# Fitting an antibody to the BRCT domain of a DNA ligase

A surface that mixes charged and oily side chains poses a double problem. A binder has to cover the hydrophobic groups while leaving nearby charges with either water or a suitable partner. The site here, on the BRCT domain of DNA ligase from Azobacteroides pseudotrichonymphae genomovar. CFP2, is such a surface, and the binder is an antibody Fv.

Target sequence: FIDNKLAGKTFIISGIFRKYSRDKYKELIENNGGKNVSSLSAKTDFILSGVNMGPVKLIKAQRFGIKIISEDEFLKMIE

Starting design: VH: EVQLVESGGGLVQPGGSLRLSCAASGFTFGDYYIHWVRQAPGKGLEWVAKIYPEYGLAYYADSVKGRFTISADTSKNTAYLQMNSLRAEDTAVYYCSRGLRKKNYGTLAYWGQGTLVTVSS VL: DIQMTQSPSSLSASVGDRVTITCRASQDIYDFLAWYQQKPGKAPKLLIYSASTLQSGVPSRFSGSRSGTDFTLTISSLQPEDFATYYCQQGISLYSVTFGQGTKVEIK

In silico complex, binder last:
Amino acid sequence: FIDNKLAGKTFIISGIFRKYSRDKYKELIENNGGKNVSSLSAKTDFILSGVNMGPVKLIKAQRFGIKIISEDEFLKMIE
Amino acid sequence: EVQLVESGGGLVQPGGSLRLSCAASGFTFGDYYIHWVRQAPGKGLEWVAKIYPEYGLAYYADSVKGRFTISADTSKNTAYLQMNSLRAEDTAVYYCSRGLRKKNYGTLAYWGQGTLVTVSS
Amino acid sequence: DIQMTQSPSSLSASVGDRVTITCRASQDIYDFLAWYQQKPGKAPKLLIYSASTLQSGVPSRFSGSRSGTDFTLTISSLQPEDFATYYCQQGISLYSVTFGQGTKVEIK
């Protein structure tokens, strides 16, 4: 049913993805106990980044210590 | 108090293997990147690998990719560097380091004392 | 891959001198640049992060600055304990960490 691999973790989805749609990634986050949020804040745990992620989000993530993860890294986190 | 203690260094022949350990204390182990950085005698610092322990996300310098494996055991608060197919140029002091804050990729705020690896026939 | 080019390789200076060390990144790294001090036989010590923020416990004679992809470490009045090797390091890459080759500051 719900896996707890991402329990308590919040994600922003940004950019263009190769393997799955953005909607599929939202589903994967939620099915593993995570939460997809719509705007970046200092409380955000991860940015799931496809290609073409905007520079504003990159700068904020690096300044606030928010972890940027690729599609492949994300899929490894939920294996 | 953040502490990092390396162990496992020693003398090994070319082509041999060695496993280094980094025992960590004083922080939430899984939430911080752990790095290995090496320094050959008389040379500068060379980053080797890093891991995000909670999810086992590992990254390597090109010079060691395919030969070295970084891993972590969160139940023991310990990171490891498995070094295979060792070469003379791998001779160095190996340091373990922790990122500045949770999830910080690459500012190395805390360092162990290092462990010497000598690869010689 | 992000290359960090540090200059000079070494310098000789006297106590009280103003010392500057420069580091150039091969691409924009914004302010994600750290400076480290290393004394012989010791682990490196973080001095400055985010290009210009002093780490706790670091004397105020150390400062860092950025102009585009050029970064400078300045020691305003060199002290006997400052004779060491200094490294810059980029901290922006998701995949790798890169150090400059180091600058040895020696007693004149």

All structures and outcomes are computed, not measured, with binding judged by a structure prediction model's interface score. Residues are numbered sequentially along each chain, without an antibody numbering scheme.

At the start, the heavy chain meets target K67 and a patch formed by L6, F46 and M77, while the light chain lies against the target helix bearing I59, Q62 and R63. Each step mutates the running best and is compared with it.

## 1. What does heavy N104D do in CDR-H3?

Predicted affinity falls, and the starting design remains the running best. Heavy N104 has no consistent contact with the target, and the aspartate variant cannot be placed reliably. The mutation adds a negative charge with little change in shape, but the contacts do not explain the loss.

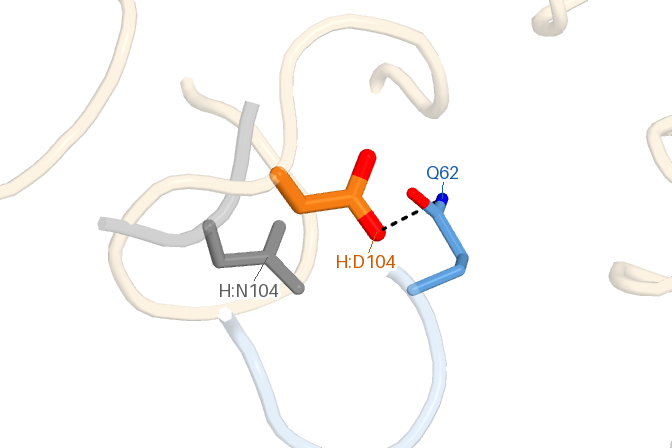
Heavy N104D near target Q62, with the old side chain in gray, the new one in orange and the target in blue. Only one of the repeated predictions is pictured each time, with dashes for its possible hydrogen bonds; a bond that most other predictions lack is treated as absent in the text.

## 2. How does light L94N fare in CDR-L3?

Predicted affinity is about level, so leucine stays. Light L94 rests against target I68. Asparagine keeps that contact and adds a hydrogen bond to the I68 backbone, which may only repay the cost of stripping water from the amide.

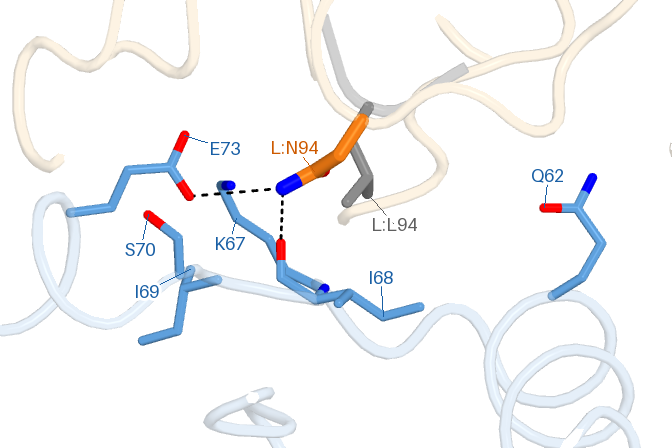
Light L94N with target Q62, K67, I68, I69, S70 and E73.

## 3. What follows from heavy Y33D in CDR-H1?

The variant is superior by the score and becomes the running best. Tyrosine lies against target K67 and hydrogen-bonds to it, whereas aspartate forms a salt bridge with it. Elsewhere, the light G91 backbone gains a hydrogen bond to target Q62, heavy L57 loses touch with target K76, and heavy K50 now sits near the like charge of K67. In this setting, the new bonds seem to outweigh the drawbacks.

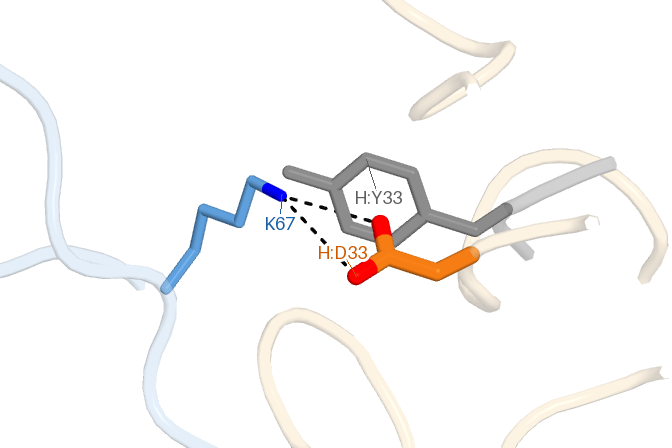
Heavy Y33D beside target K67.

## 4. What is the effect of heavy Y59R in CDR-H2?

Predicted affinity rises, and the mutation is carried forward. The tyrosine touches target E73 and hydrogen-bonds to it. Arginine makes a salt bridge with E73 and also a hydrogen bond to the backbone of target I68. Its long side chain ends in a positive group with several donors, which probably lets it serve both partners.

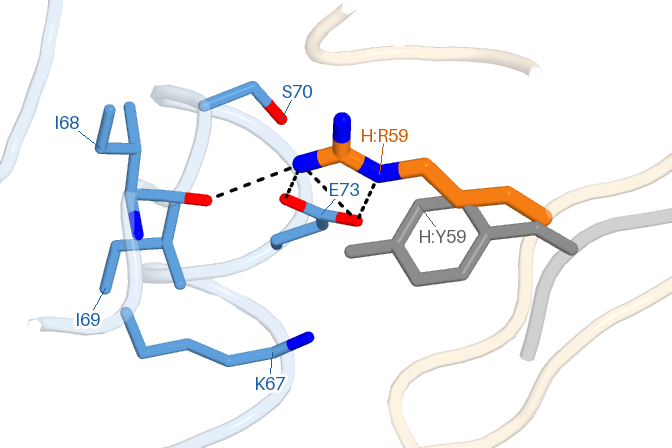
Heavy Y59R with target K67, I68, I69, S70 and E73.

## 5. How does the design respond to heavy Y52F?

The two designs are about equal by the score, and tyrosine is retained. Either ring at this CDR-H2 position sits against target F46 and K67, and the variant adds some packing between heavy R59 and target E73. The tyrosine hydroxyl appears to contribute little.

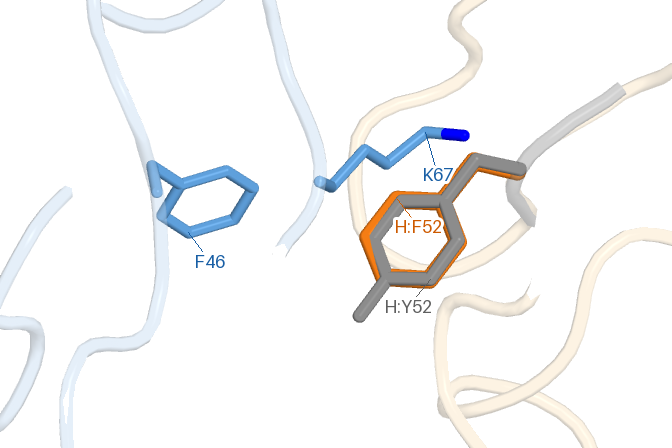
Heavy Y52F next to target F46 and K67.

## 6. What happens with heavy Y55Q in CDR-H2?

Predicted affinity falls steeply, and the mutation is dropped. Heavy Y55 nestles against target L6, F46 and M77 while hydrogen-bonding to the backbone of target K5. The glutamine variant has no dependable modelled arrangement. Glutamine can form hydrogen bonds but has no broad ring to cover a hydrophobic patch, a likely reason for the loss.

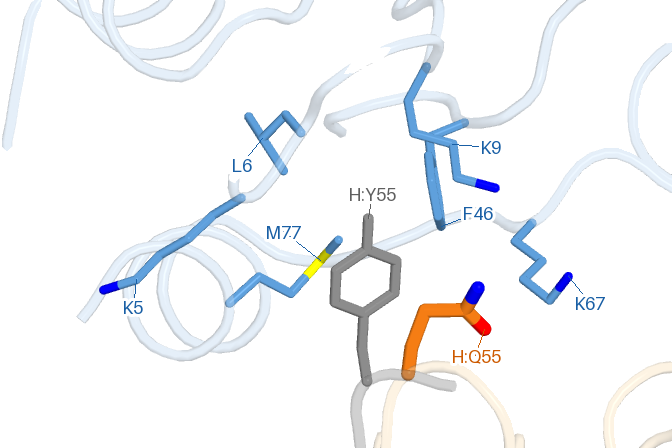
Heavy Y55Q among target K5, L6, K9, F46, K67 and M77.

## 7. What do heavy G106Q and light S93L do together?

The pair is superior by the score, and both join the running best. Heavy position 106, in CDR-H3, makes no lasting target contact as glycine or glutamine. Light S93, in CDR-L3, has none either, but leucine there packs against target Q62 and I68 and bonds to Q62 through its backbone. Leucine's nonpolar bulk offers a plausible explanation, though neither mutation is tested alone and the credit belongs to the pair.

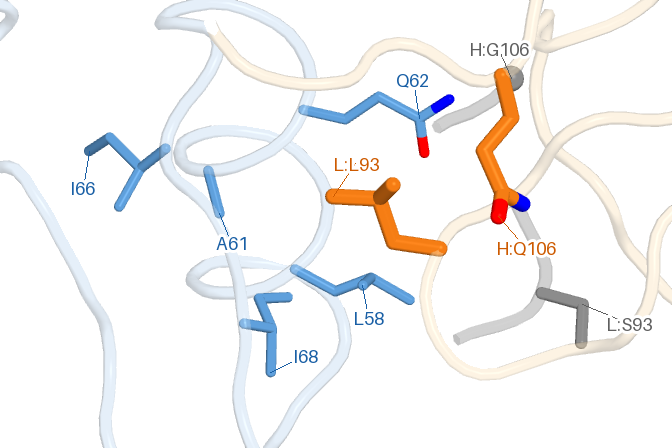
Light S93L and heavy G106Q with target L58, A61, Q62, I66 and I68.

## 8. What comes of light F32Y in CDR-L1?

The result is far inferior by the score, so phenylalanine stays. Light F32 lies across target I59, Q62 and R63. Tyrosine hydrogen-bonds to the I59 backbone but keeps only the packing with Q62, and the salt bridge from light D31 to R63 disappears. New hydrogen bonds from heavy Y105 to the Q62 and R63 backbones do not compensate. Making room for the hydroxyl seems to disturb a close fit against the helix.

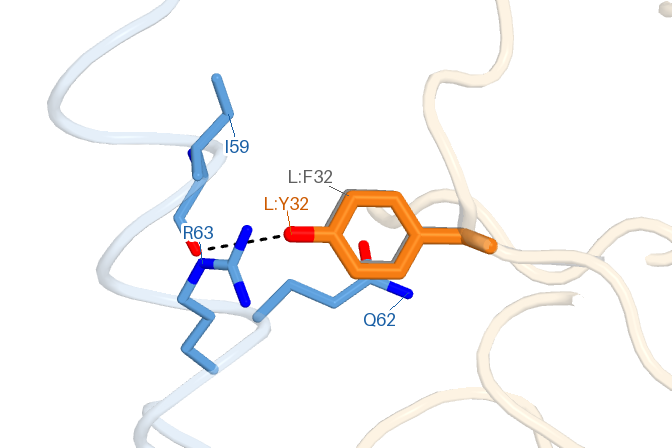
Light F32Y beside target I59, Q62 and R63.

## 9. How do heavy R59Y and light L93D fare as a pair?

Predicted affinity falls sharply, and neither is kept. The restored heavy tyrosine touches and hydrogen-bonds to target E73, but arginine's salt bridge and its bond to the target I68 backbone are gone. Light D93 loses leucine's contacts with target Q62 and I68. Step 4 suggests that the reversion accounts for some of the loss, while the aspartate's share is unknown.

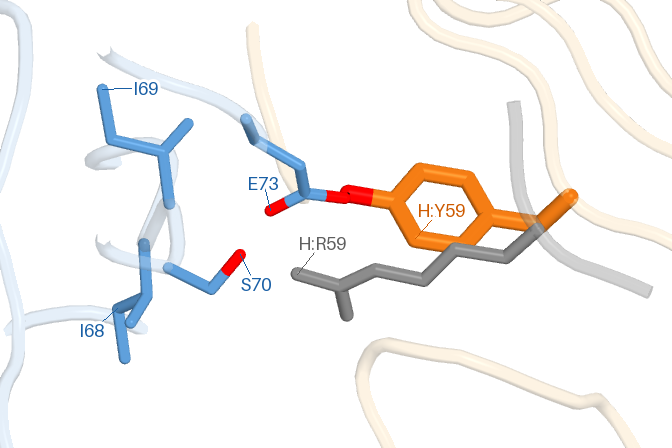
Heavy R59Y with target I68, I69, S70 and E73.

## 10. What does light Y30E do in CDR-L1?

Predicted affinity holds roughly steady, and the running best is unchanged. Glutamate preserves tyrosine's contact with target I59 and adds a salt bridge to target R63. Meanwhile heavy Y52 loses its packing with target F46, heavy L57 loses its own with target E73, and heavy K50 is no longer near target K67. These gains and losses may cancel.

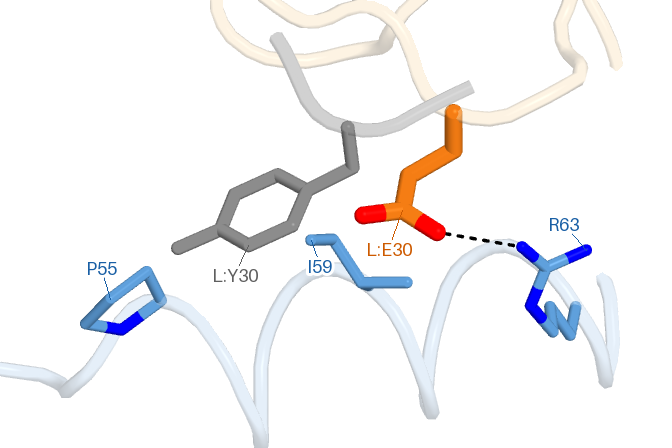
Light Y30E near target P55, I59 and R63.

## 11. What is the effect of heavy Y52G?

The variant is comparable by the score and is not adopted. Tyrosine leans on target F46 and K67, whereas glycine only grazes K67. Heavy N104 gains a backbone-to-backbone hydrogen bond with target G65, heavy K50 is no longer close to K67, and heavy K103 loses its salt bridge to target D45. Taken with step 5, this suggests that the side chain is dispensable even though it touches the target.

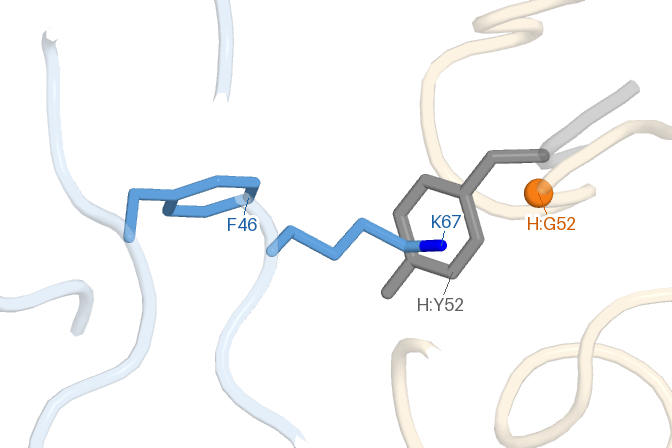
Heavy Y52G with target F46 and K67.

## 12. How does heavy Y105I fare in CDR-H3?

Predicted affinity hardly moves, and tyrosine remains. In this design heavy Y105 only brushes target Q62, and isoleucine finds no regular partner, so there is apparently little to lose in the exchange.

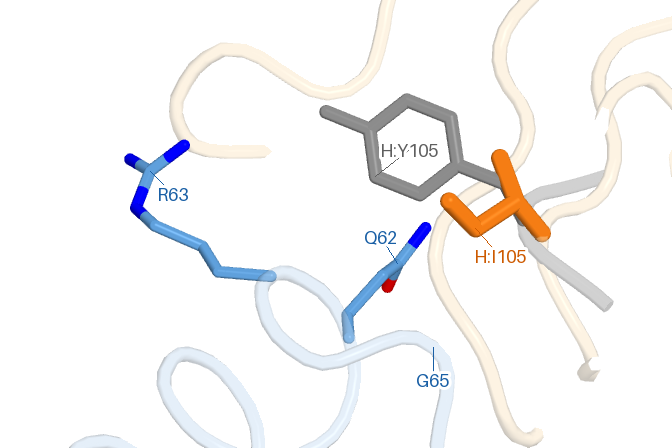
Heavy Y105I near target Q62, R63 and G65.

## 13. What happens when heavy D33Y restores the original residue?

Predicted affinity rises, and tyrosine returns to the running best. The salt bridge with target K67 gives way to packing against that lysine. Heavy Y105 now also lies against K67 and hydrogen-bonds to the backbone of target I66, while heavy K50 no longer brings a like charge close to K67. Heavy Y52 loses contact with target F46, and heavy K103 its salt bridge to target D45.

This reverses the preference of step 3. Heavy Y59R, heavy G106Q and light S93L have arrived since then, so the favored residue here probably depends on the rest of the interface.

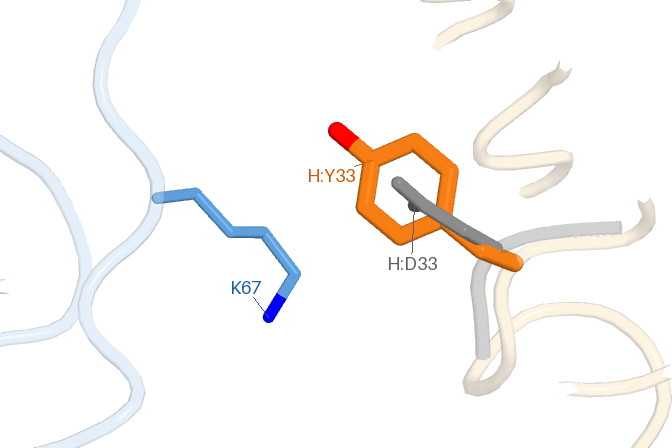
Heavy D33Y beside target K67.

## 14. What follows from combining heavy Y33L and light G91E?

The combination is far inferior by the score and is discarded. Heavy L33 loses tyrosine's packing with target K67, while light E91, in CDR-L3, keeps glycine's backbone hydrogen bond to target Q62. Heavy Y105 trades its contacts with target I66 and K67 for a bond to the R63 backbone, heavy N104 picks up target G65 and K67, and light L94 loses target L58. The missing ring, the added bulk and charge of glutamate, or both could be responsible.

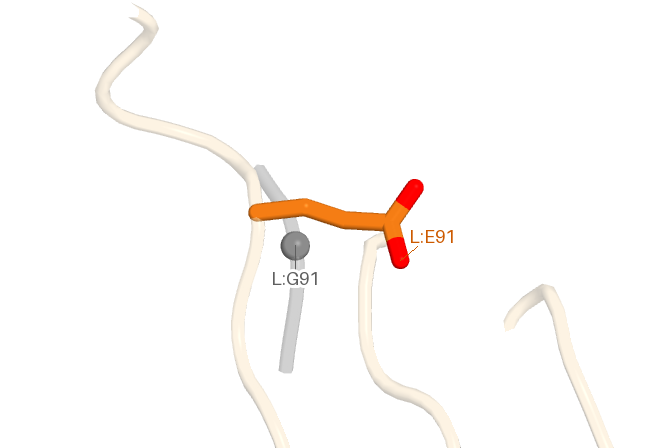
Light G91E, with no target residue close enough to be drawn.

## 15. How does the design respond to light L94V?

Predicted affinity falls, so leucine is kept. Light L94 now spans target L58 and I68, but the shorter valine reaches only L58. Asparagine held the I68 contact in step 2 at no evident cost, which suggests that reach matters here.

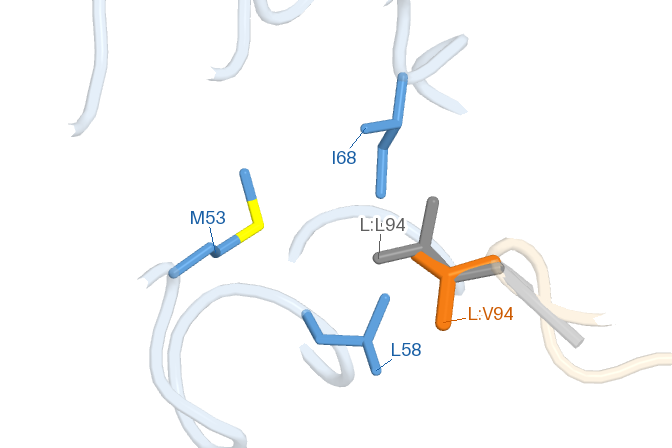
Light L94V with target M53, L58 and I68.

## 16. What comes of heavy Y33W?

Tryptophan is inferior by the score, and tyrosine stays. Where heavy Y33 rests against target K67, tryptophan makes only glancing contact. The larger ring system may be unable to settle in the same place.

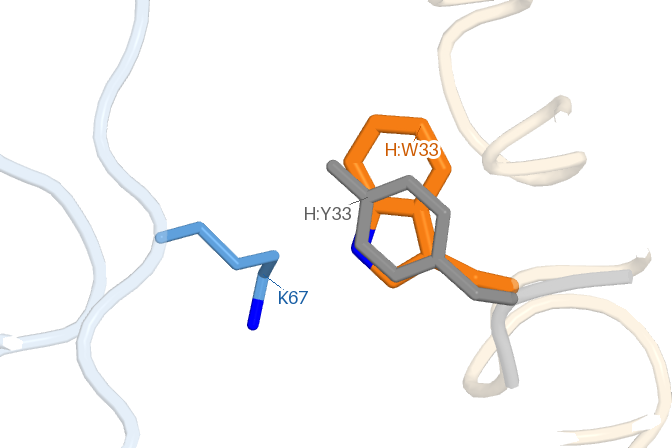
Heavy Y33W next to target K67.

## Which design is best overall?

The design from step 13 is best. It is far superior to the start by the score, and its interface is predicted with confidence. It carries heavy Y59R, heavy G106Q and light S93L, with heavy position 33 back at tyrosine.

Final design: VH: EVQLVESGGGLVQPGGSLRLSCAASGFTFGDYYIHWVRQAPGKGLEWVAKIYPEYGLARYADSVKGRFTISADTSKNTAYLQMNSLRAEDTAVYYCSRGLRKKNYQTLAYWGQGTLVTVSS VL: DIQMTQSPSSLSASVGDRVTITCRASQDIYDFLAWYQQKPGKAPKLLIYSASTLQSGVPSRFSGSRSGTDFTLTISSLQPEDFATYYCQQGILLYSVTFGQGTKVEIK

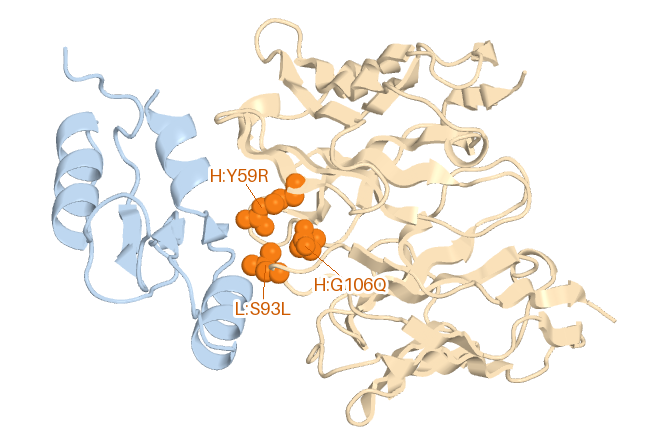
The whole final complex, with the target in pale blue, the binder in pale orange and the side chains that differ from the start as orange spheres.

## What does this target want from a binder?

On the heavy chain, the predictions favor tyrosine at 55, covering target L6, F46 and M77, and arginine at 59, linking target E73 with the I68 backbone. At heavy 33, facing target K67, tyrosine is preferred in the final setting, although aspartate is preferred in the starting one.

On the light chain, they favor phenylalanine at 32 against the target helix and a side chain at 94 long enough to reach target I68. Light L93, against target Q62 and I68, is favored in company with heavy Q106. Salt bridges from heavy E54 to target K9 and from light D31 to target R63 also feature in the modelled interface, but neither is tested directly.

Heavy 52, heavy 105 and light 30 tolerate the substitutions tried, though heavy 105 is tested before it engages target K67. The predictions argue against glutamine at heavy 55, a hydroxyl on the ring of light 32, tryptophan at heavy 33, aspartate at heavy 104, valine at light 94, and the paired mutations of steps 9 and 14. Above all, they caution against giving up established packing for an extra polar contact.